# Mutating a minibinder against a HEPN domain-containing protein

The target, a HEPN domain-containing protein from Gammaproteobacteria: MAKNEVIINSGLHKIASAQAIALANQAKNIHLNIGDDPQVHDVLAFLVTAGLSIELYFKALMIVGRSGRVTKGHQLKKLYDEFPDFLKESLLKEYQTQQADIELPIQVFALIQRSEQPSSPDSQKTFSNFNTFDTAIESINNIFTRSRYFFEEVNQSDYSYIEYPVGQIKAVIFALDATYNAFLANAFMNKEPQ

The starting design, an 88-residue minibinder: KVNLDDEEDLEVIEKLSDEDWAEFNKIFEEYLSDFLANFFAKLKKGTDKDKPKDKGKAFKKVIDAFEDKFDTSFLEVLLEFLEKKKKK

A model of the two together, with the target as the first chain:
Amino acid sequence: MAKNEVIINSGLHKIASAQAIALANQAKNIHLNIGDDPQVHDVLAFLVTAGLSIELYFKALMIVGRSGRVTKGHQLKKLYDEFPDFLKESLLKEYQTQQADIELPIQVFALIQRSEQPSSPDSQKTFSNFNTFDTAIESINNIFTRSRYFFEEVNQSDYSYIEYPVGQIKAVIFALDATYNAFLANAFMNKEPQ
Amino acid sequence: KVNLDDEEDLEVIEKLSDEDWAEFNKIFEEYLSDFLANFFAKLKKGTDKDKPKDKGKAFKKVIDAFEDKFDTSFLEVLLEFLEKKKKK
Repeated sequence: MAKNEVIINSGLHKIASAQAIALANQAKNIHLNIGDDPQVHDVLAFLVTAGLSIELYFKALMIVGRSGRVTKGHQLKKLYDEFPDFLKESLLKEYQTQQADIELPIQVFALIQRSEQPSSPDSQKTFSNFNTFDTAIESINNIFTRSRYFFEEVNQSDYSYIEYPVGQIKAVIFALDATYNAFLANAFMNKEPQ
Repeated sequence: KVNLDDEEDLEVIEKLSDEDWAEFNKIFEEYLSDFLANFFAKLKKGTDKDKPKDKGKAFKKVIDAFEDKFDTSFLEVLLEFLEKKKKK
């Protein structure tokens, strides 16, 4: 537990948020440029970019909400579990304002060249159980993990596809940004509310 | 590995105004655009491989290199910006 944390100066939350915001804007641009005919490399670019943004938002929120204590690692669910309840409550509230985005279909793409794939995989598949921030993070973390291992399972892979959860990721990033901005005035945890 | 443990750098960061951060964000977003264009081009080049296994190896290599380079590049841009603000 202690080996997985660092203490970061509380003023450094803007460094993490600046990175997170820039990456979120780029992920949005990638999505907008993908259009109607996404390729595997486009989806990978989106997932890596959005994933880094989410991790950096988590780090910024940890600096703000945990007196500079930041948990190391890339496992989003484990990072989320370390948040104090007031951050978790804000994330849930803000995430649920994005209901329309949460219910967007998750597109599914093959890892093989498009011309060699079935033309209609489960592209209309949805995750009916991601109506909370916690379940969305768990689902997205699984998608990020699968996308990094796809190259190792060529011949036996029932996992010959990559998921493109745009609505889920947009709602998560919205909730992270909204929560961060809502608590920006309280960024210095040495100020005592009475 | 650039380190932000320097007390002088931390003091400058704590004094940066909202306008200073907006200036930094503009500089960094332009710099990041070049990194992402290169990253995207390298990912697309991975699709030139014939076998799915070779595509996967190429993608992983590009993703790993991008993630490693991103932290270094961010810190370089930030430290250069901080030096400009230390001019007084």

The site was largely helical. The binder's first helix lay near target residues Asn9 to Leu12. Its second ran along target Lys14 to Gln26 and on to His41 to Val48, while its third reached target residues including Ile15, Leu52 and Arg148.

All structures here were computed rather than measured, as was every gain, loss or tie in binding. Each trial mutated the current lead, the best design up to that point.

## Trial 1: Leu4Phe/Phe40Ala

Binder Leu4, in a loop, grazed target Ile15, while Phe40 in helix 2 rested against target His41, Asp42 and Ala45. Swapped into the starting design, Leu4Phe/Phe40Ala left predicted binding about the same and was not kept.

Phe4 settled against Ile15, and Ala40 had no lasting contact. A gain may have offset a loss, or neither mattered much.

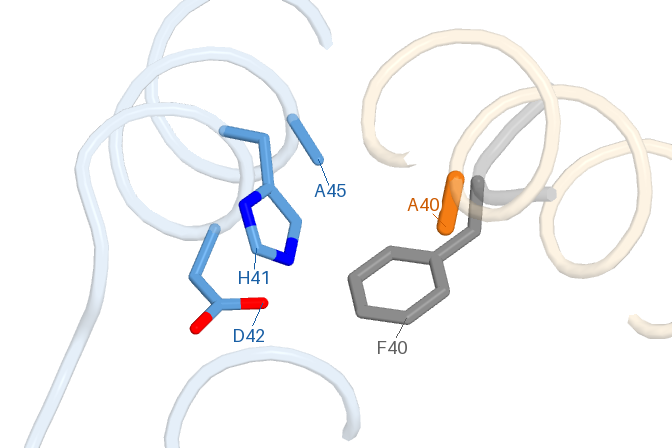
Phe40Ala, with the old side chain in gray, the new one in orange, and target His41, Asp42 and Ala45 in blue. The close-ups each come from a single predicted structure, whose polar contacts are dashed; the text counts only contacts that most of the models share.

## Trial 2: Glu14Val/Asp64Ser

Glu14 in binder helix 1 hydrogen-bonded to target Asn9, and Asp64 in helix 3 brushed target Arg148. Glu14Val/Asp64Ser tended to leave modelled binding alone, so the starting design stayed.

Val14 met target Val6, Ser64 remained near Arg148, and the binder shifted on the site. The hydrogen bond looked dispensable, though rearranged contacts may have compensated.

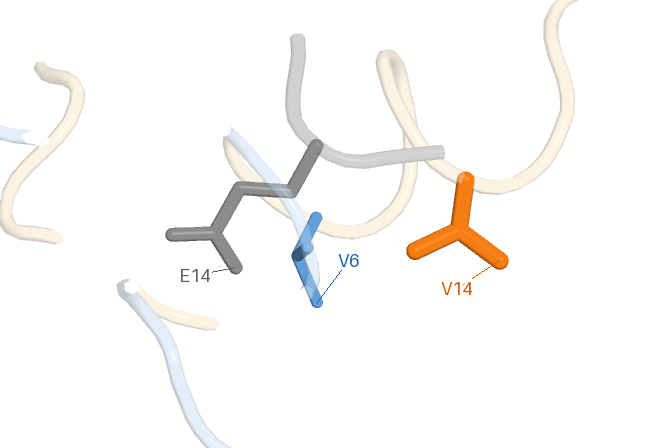
Glu14Val beside target Val6, with the old binder laid onto the new pose.

## Trial 3: Leu36Asn/Leu78Val

Binder Leu36 in helix 2 leaned on target Gln26, and Leu78 in helix 3 on target Ile15. The Leu36Asn/Leu78Val variant's predicted grip was looser than before, and it was dropped.

Val78 still reached Ile15, but Asn36 only skimmed target Gln26 and Thr49. Losing leucine's nonpolar bulk at position 36 is the likelier cause, although neither mutation was tested alone.

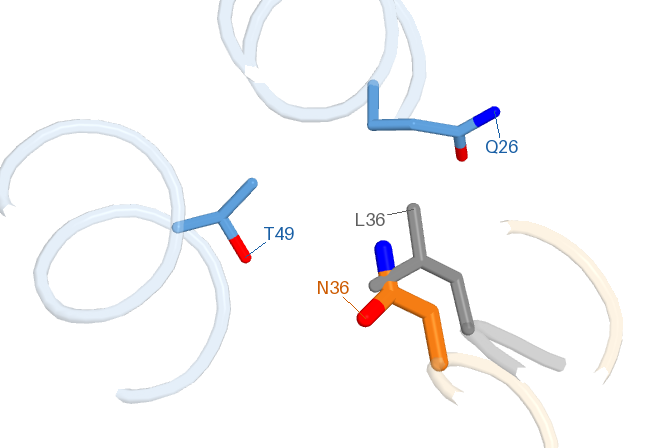
Leu36Asn with target Gln26 and Thr49.

## Trial 4: Leu10Thr/Glu67Asp

Leu10 in binder helix 1 touched target Asn9, while Glu67 in helix 3 formed a salt bridge with target Arg148. The Leu10Thr/Glu67Asp form was predicted to perform worse than the current lead and was set aside.

The shorter Asp67 kept the salt bridge. Thr10 lost steady contact, however, and binder Ile13 came away from target Leu12, so a loosened first helix may have contributed.

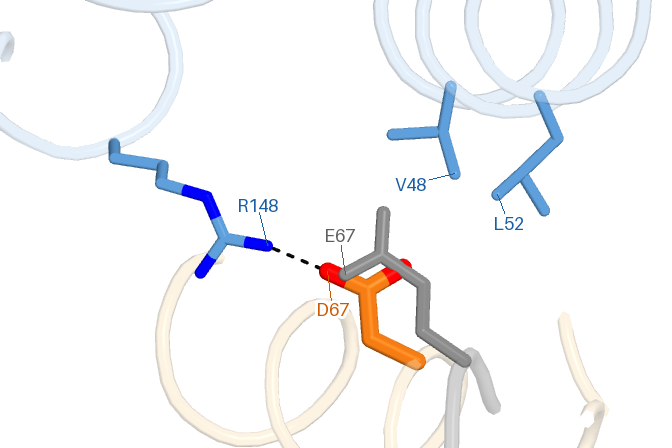
Glu67Asp with target Val48, Leu52 and Arg148.

## Trial 5: Leu32Gln/Leu43Phe

Both leucines belonged to binder helix 2, with Leu32 against target Ala22, Leu23 and Gln26, and Leu43 against target Leu44 and Ala45. Introducing Leu32Gln/Leu43Phe severely impaired predicted binding, and the pair was discarded.

The variant could not be placed reliably on the target, leaving no new contacts to read. Glutamine may have put a polar amide in a greasy patch, phenylalanine may have been too bulky, or both.

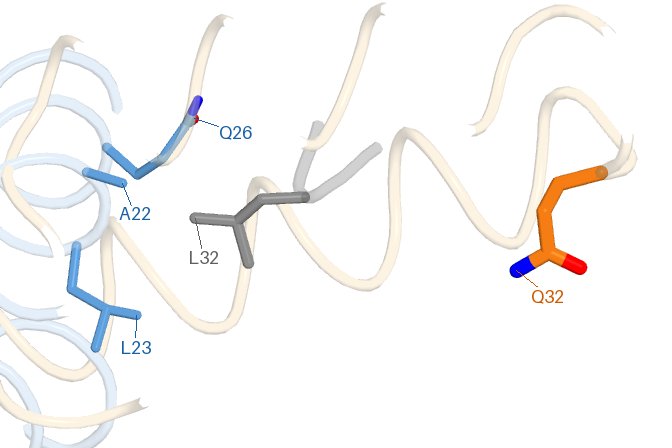
Leu32Gln near target Ala22, Leu23 and Gln26, with the variant laid onto the earlier design's pose.

## Trial 6: Thr47Leu/Asp71Gln

Binder Thr47 in helix 2 lay against target His41, while Asp71 in helix 3 had no regular partner. Thr47Leu/Asp71Gln improved computed binding and became the current lead.

Leu47 stayed on His41, perhaps offering its ring more nonpolar surface, and the neutral Gln71 just reached target Lys59. Either could have helped. The gain came even though binder Glu67 lost its salt bridge and sat near the like-charged target Glu55.

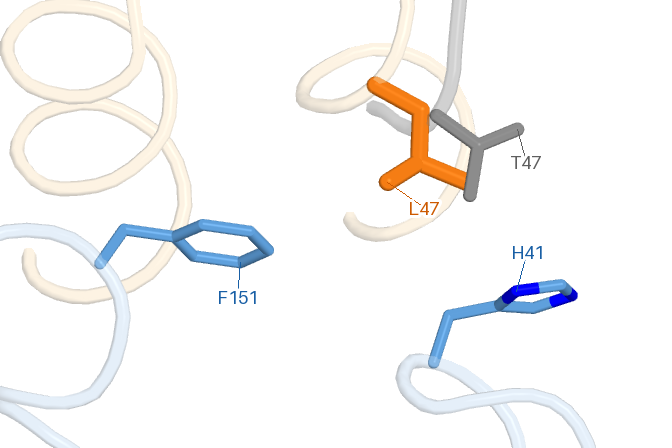
Thr47Leu with target His41 and Phe151.

## Trial 7: Val2His/Glu14Thr

Binder Val2, in a loop, made no consistent contact, and Glu14 now rested on target Ser10. The Val2His/Glu14Thr variant's modelled grip was no tighter or looser than before, and it was not kept.

His2 also stayed free of the target, and Thr14 held the Ser10 contact. That contact apparently did not need a negative charge.

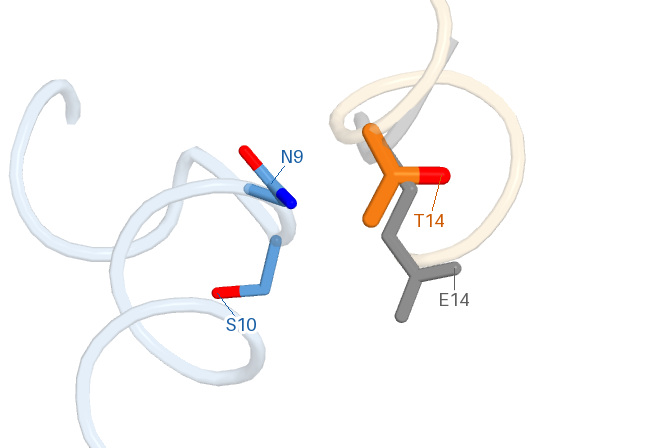
Glu14Thr with target Asn9 and Ser10.

## Trial 8: Val2Ile/Phe66Leu

Binder Val2 was still unengaged, whereas Phe66 in helix 3 covered target Val48 and Leu52. The Val2Ile/Phe66Leu form fared worse than the current lead in the predictions and was dropped.

Ile2 found no partner, and Leu66 only grazed Val48. Binder Glu67 and Phe70 also lost touch with Leu52. This hydrophobic patch probably needed the ring's size, and the return of the Arg148 salt bridge did not make up the loss.

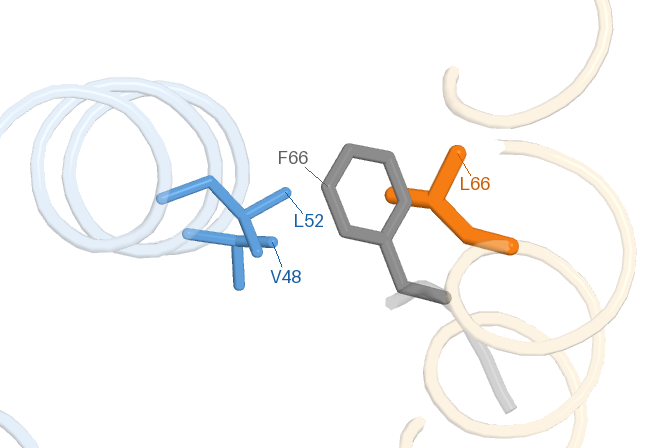
Phe66Leu with target Val48 and Leu52.

## Trial 9: Phe24His/Lys44Glu

In binder helix 2, Phe24 lightly touched target Ala18, and Lys44 lay along target His41. Placed in the current lead, Phe24His/Lys44Glu sharply reduced predicted binding and was rejected.

His24 brushed target Gln19, Glu44 stayed on His41, and binder Glu29 lost a hydrogen bond to target Asn25. These modest changes do not explain so large a drop. The charge reversal or the more polar ring could be responsible.

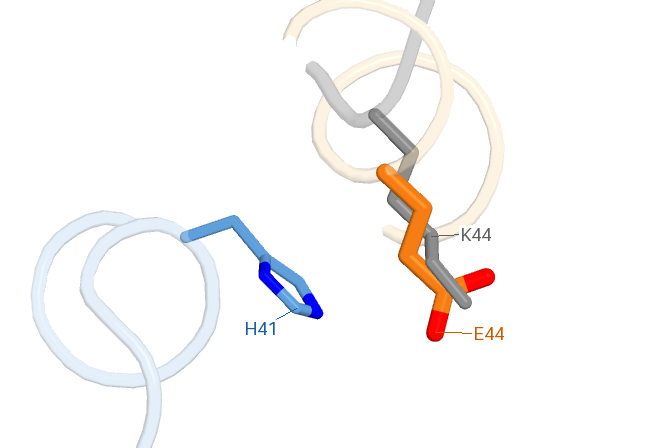
Lys44Glu with target His41.

## Trial 10: Phe28Tyr/Ser33Ile

Also in binder helix 2, Phe28 sat on target Ala22, and Ser33 skimmed target Gln26. Phe28Tyr/Ser33Ile made little difference to computed binding and was not carried forward.

Tyr28 kept Ala22 and added target Gln19, while Ile33 remained marginal. Tyrosine preserves the aromatic ring, which probably let it do the same job.

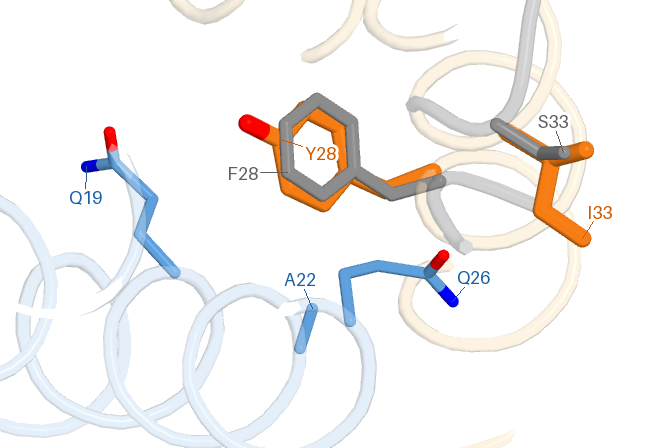
Phe28Tyr and Ser33Ile with target Gln19, Ala22 and Gln26.

## Trial 11: Leu43Met/Phe74His

Binder Leu43 in helix 2 contacted target Ala45, and Phe74 in helix 3 spanned target Ile15 and Gln19. The expected grip of Leu43Met/Phe74His was looser, so the current lead stood.

Met43 moved to target His41 and Leu44, while His74 retained only Gln19. The salt bridge from binder Asp18 to target Lys14 disappeared, as did Glu29's hydrogen bond to target Asn25. Histidine may suit the greasy Ile15 poorly, but methionine's repacking could also have hurt.

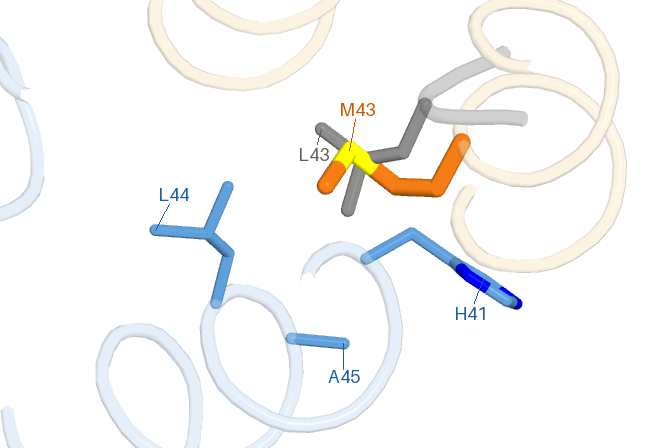
Leu43Met with target His41, Leu44 and Ala45.

## Trial 12: Glu14Ser/Leu47Ile

Binder Glu14 touched target Ser10, and Leu47 touched target His41. In the model, Glu14Ser/Leu47Ile performed on a par with the current lead and was not adopted.

Both contacts survived, and Ile47 also reached target Phe151. Position 47 seemed to accept either shape of nonpolar side chain.

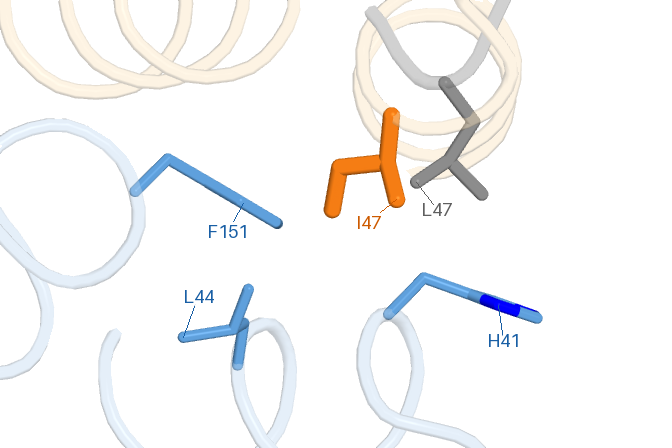
Leu47Ile with target His41, Leu44 and Phe151.

## Trial 13: Glu14Asp/Lys53Ser

Binder Glu14 again began on target Ser10, while Lys53 in helix 3 just reached target Asn155. Swapping in Glu14Asp/Lys53Ser did not appreciably alter predicted binding, and the current lead stayed.

Asp14 kept Ser10 and hydrogen-bonded to the backbone of target Gly11, while Ser53 remained peripheral. A new hydrogen bond often just replaces one to water, which may be why this one brought no clear benefit.

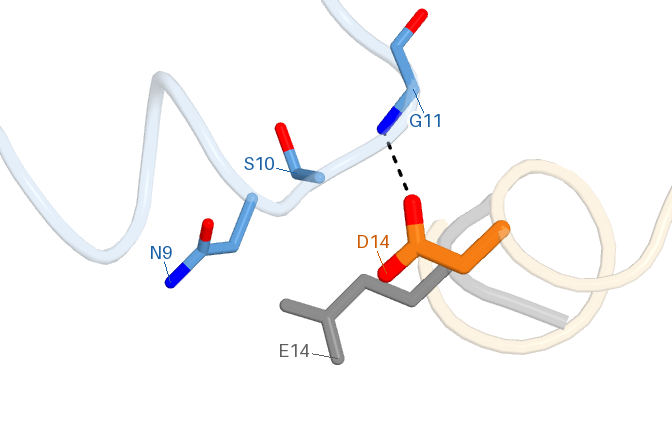
Glu14Asp with target Asn9, Ser10 and Gly11.

## Trial 14: Glu29Met/Lys55Gln

Glu29 in binder helix 2 hydrogen-bonded to target Asn25, and Lys55 in helix 3 lay against target Phe151. Glu29Met/Lys55Gln greatly worsened modelled binding and was discarded.

Met29 touched target Ala22 and Asn25 without the hydrogen bond. Gln55 left Phe151 and only brushed target Leu111. Methionine is a poor partner for asparagine's amide, but losing the lysine's contact with the ring may have mattered as much.

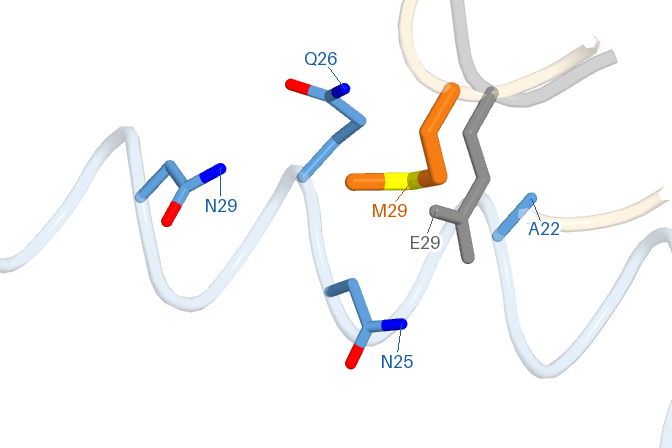
Glu29Met with target Ala22, Asn25, Gln26 and Asn29.

## Trial 15: Gly56Val/Phe59Thr

In binder helix 3, Gly56 grazed target Phe151 and Glu152, while Phe59 pressed against target Leu44 and Phe151. The Gly56Val/Phe59Thr variant's predicted grip was tighter, making it the current lead.

Val56 now rested on Phe151, which Thr59 only skimmed. Replacing glycine supplied a nonpolar side chain and may have steadied the helix, though removing the bulky ring could also have eased the fit.

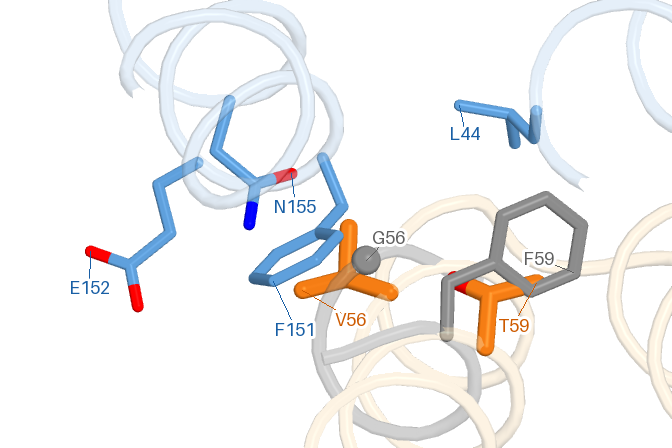
Gly56Val and Phe59Thr with target Leu44, Phe151, Glu152 and Asn155.

## Trial 16: Glu14Ala/Phe40Ile

Binder Glu14 lay on target Ser10, and Phe40 on target His41 and Ala45. The Glu14Ala/Phe40Ile form was predicted to outperform the current lead and replaced it.

Ala14 kept Ser10, while Ile40 held Ala45 and traded His41 for target Ile30. Earlier pairs involving position 14 had all tied, which hints that isoleucine's hydrophobic contact helped. Alanine favors helices, however, and may have contributed too.

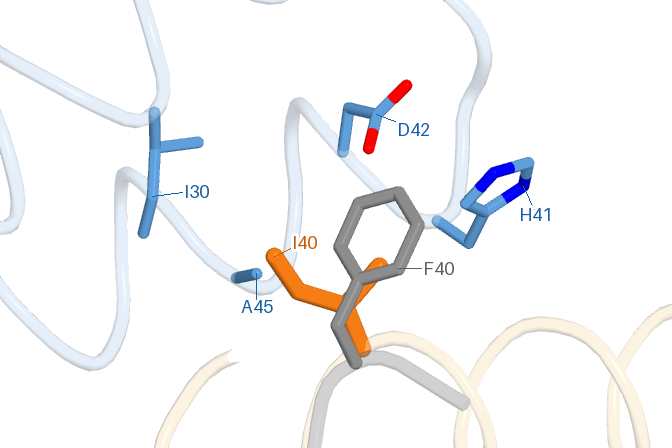
Phe40Ile with target Ile30, His41, Asp42 and Ala45.

## The final design

The best design combined Thr47Leu/Asp71Gln, Gly56Val/Phe59Thr and Glu14Ala/Phe40Ile. Its predicted binding was far better than the starting design's, and its interface was modelled with confidence.

Its sequence: KVNLDDEEDLEVIAKLSDEDWAEFNKIFEEYLSDFLANFIAKLKKGLDKDKPKDKVKATKKVIDAFEDKFQTSFLEVLLEFLEKKKKK

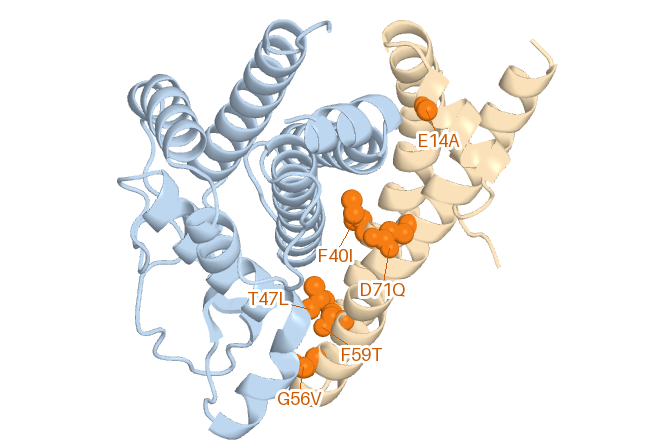
The final complex, with the target in pale blue, the binder in pale orange and the side chains that differ from the start as orange spheres.

## What this target wants from a binder

The predictions favored a long, mostly hydrophobic face on binder helices 2 and 3. Trp21, Phe28, Leu32, Leu36, Phe70 and Phe74 covered the target helix from Lys14 to Gln26, while Phe39, Leu43, Ile63 and Phe66 met target Leu44 to Leu52. The improved designs also carried aliphatic side chains at binder positions 40, 47 and 56, facing target Ile30, His41 and Phe151 respectively.

Among polar contacts, the best design kept binder Asp18 paired with target Lys14, and binder Glu29 with target Asn25. The salt bridge to target Arg148 appeared optional, and binder position 14 accepted varied side chains.

Because the mutations came in pairs, advice on single positions is an inference. With that caveat, the predictions argued against polar replacements at binder positions 24, 32, 36 and 74, a smaller side chain at 66, and a negative charge at 44. They also favored leaving binder Leu10, Glu29, Leu43 and Lys55 in place.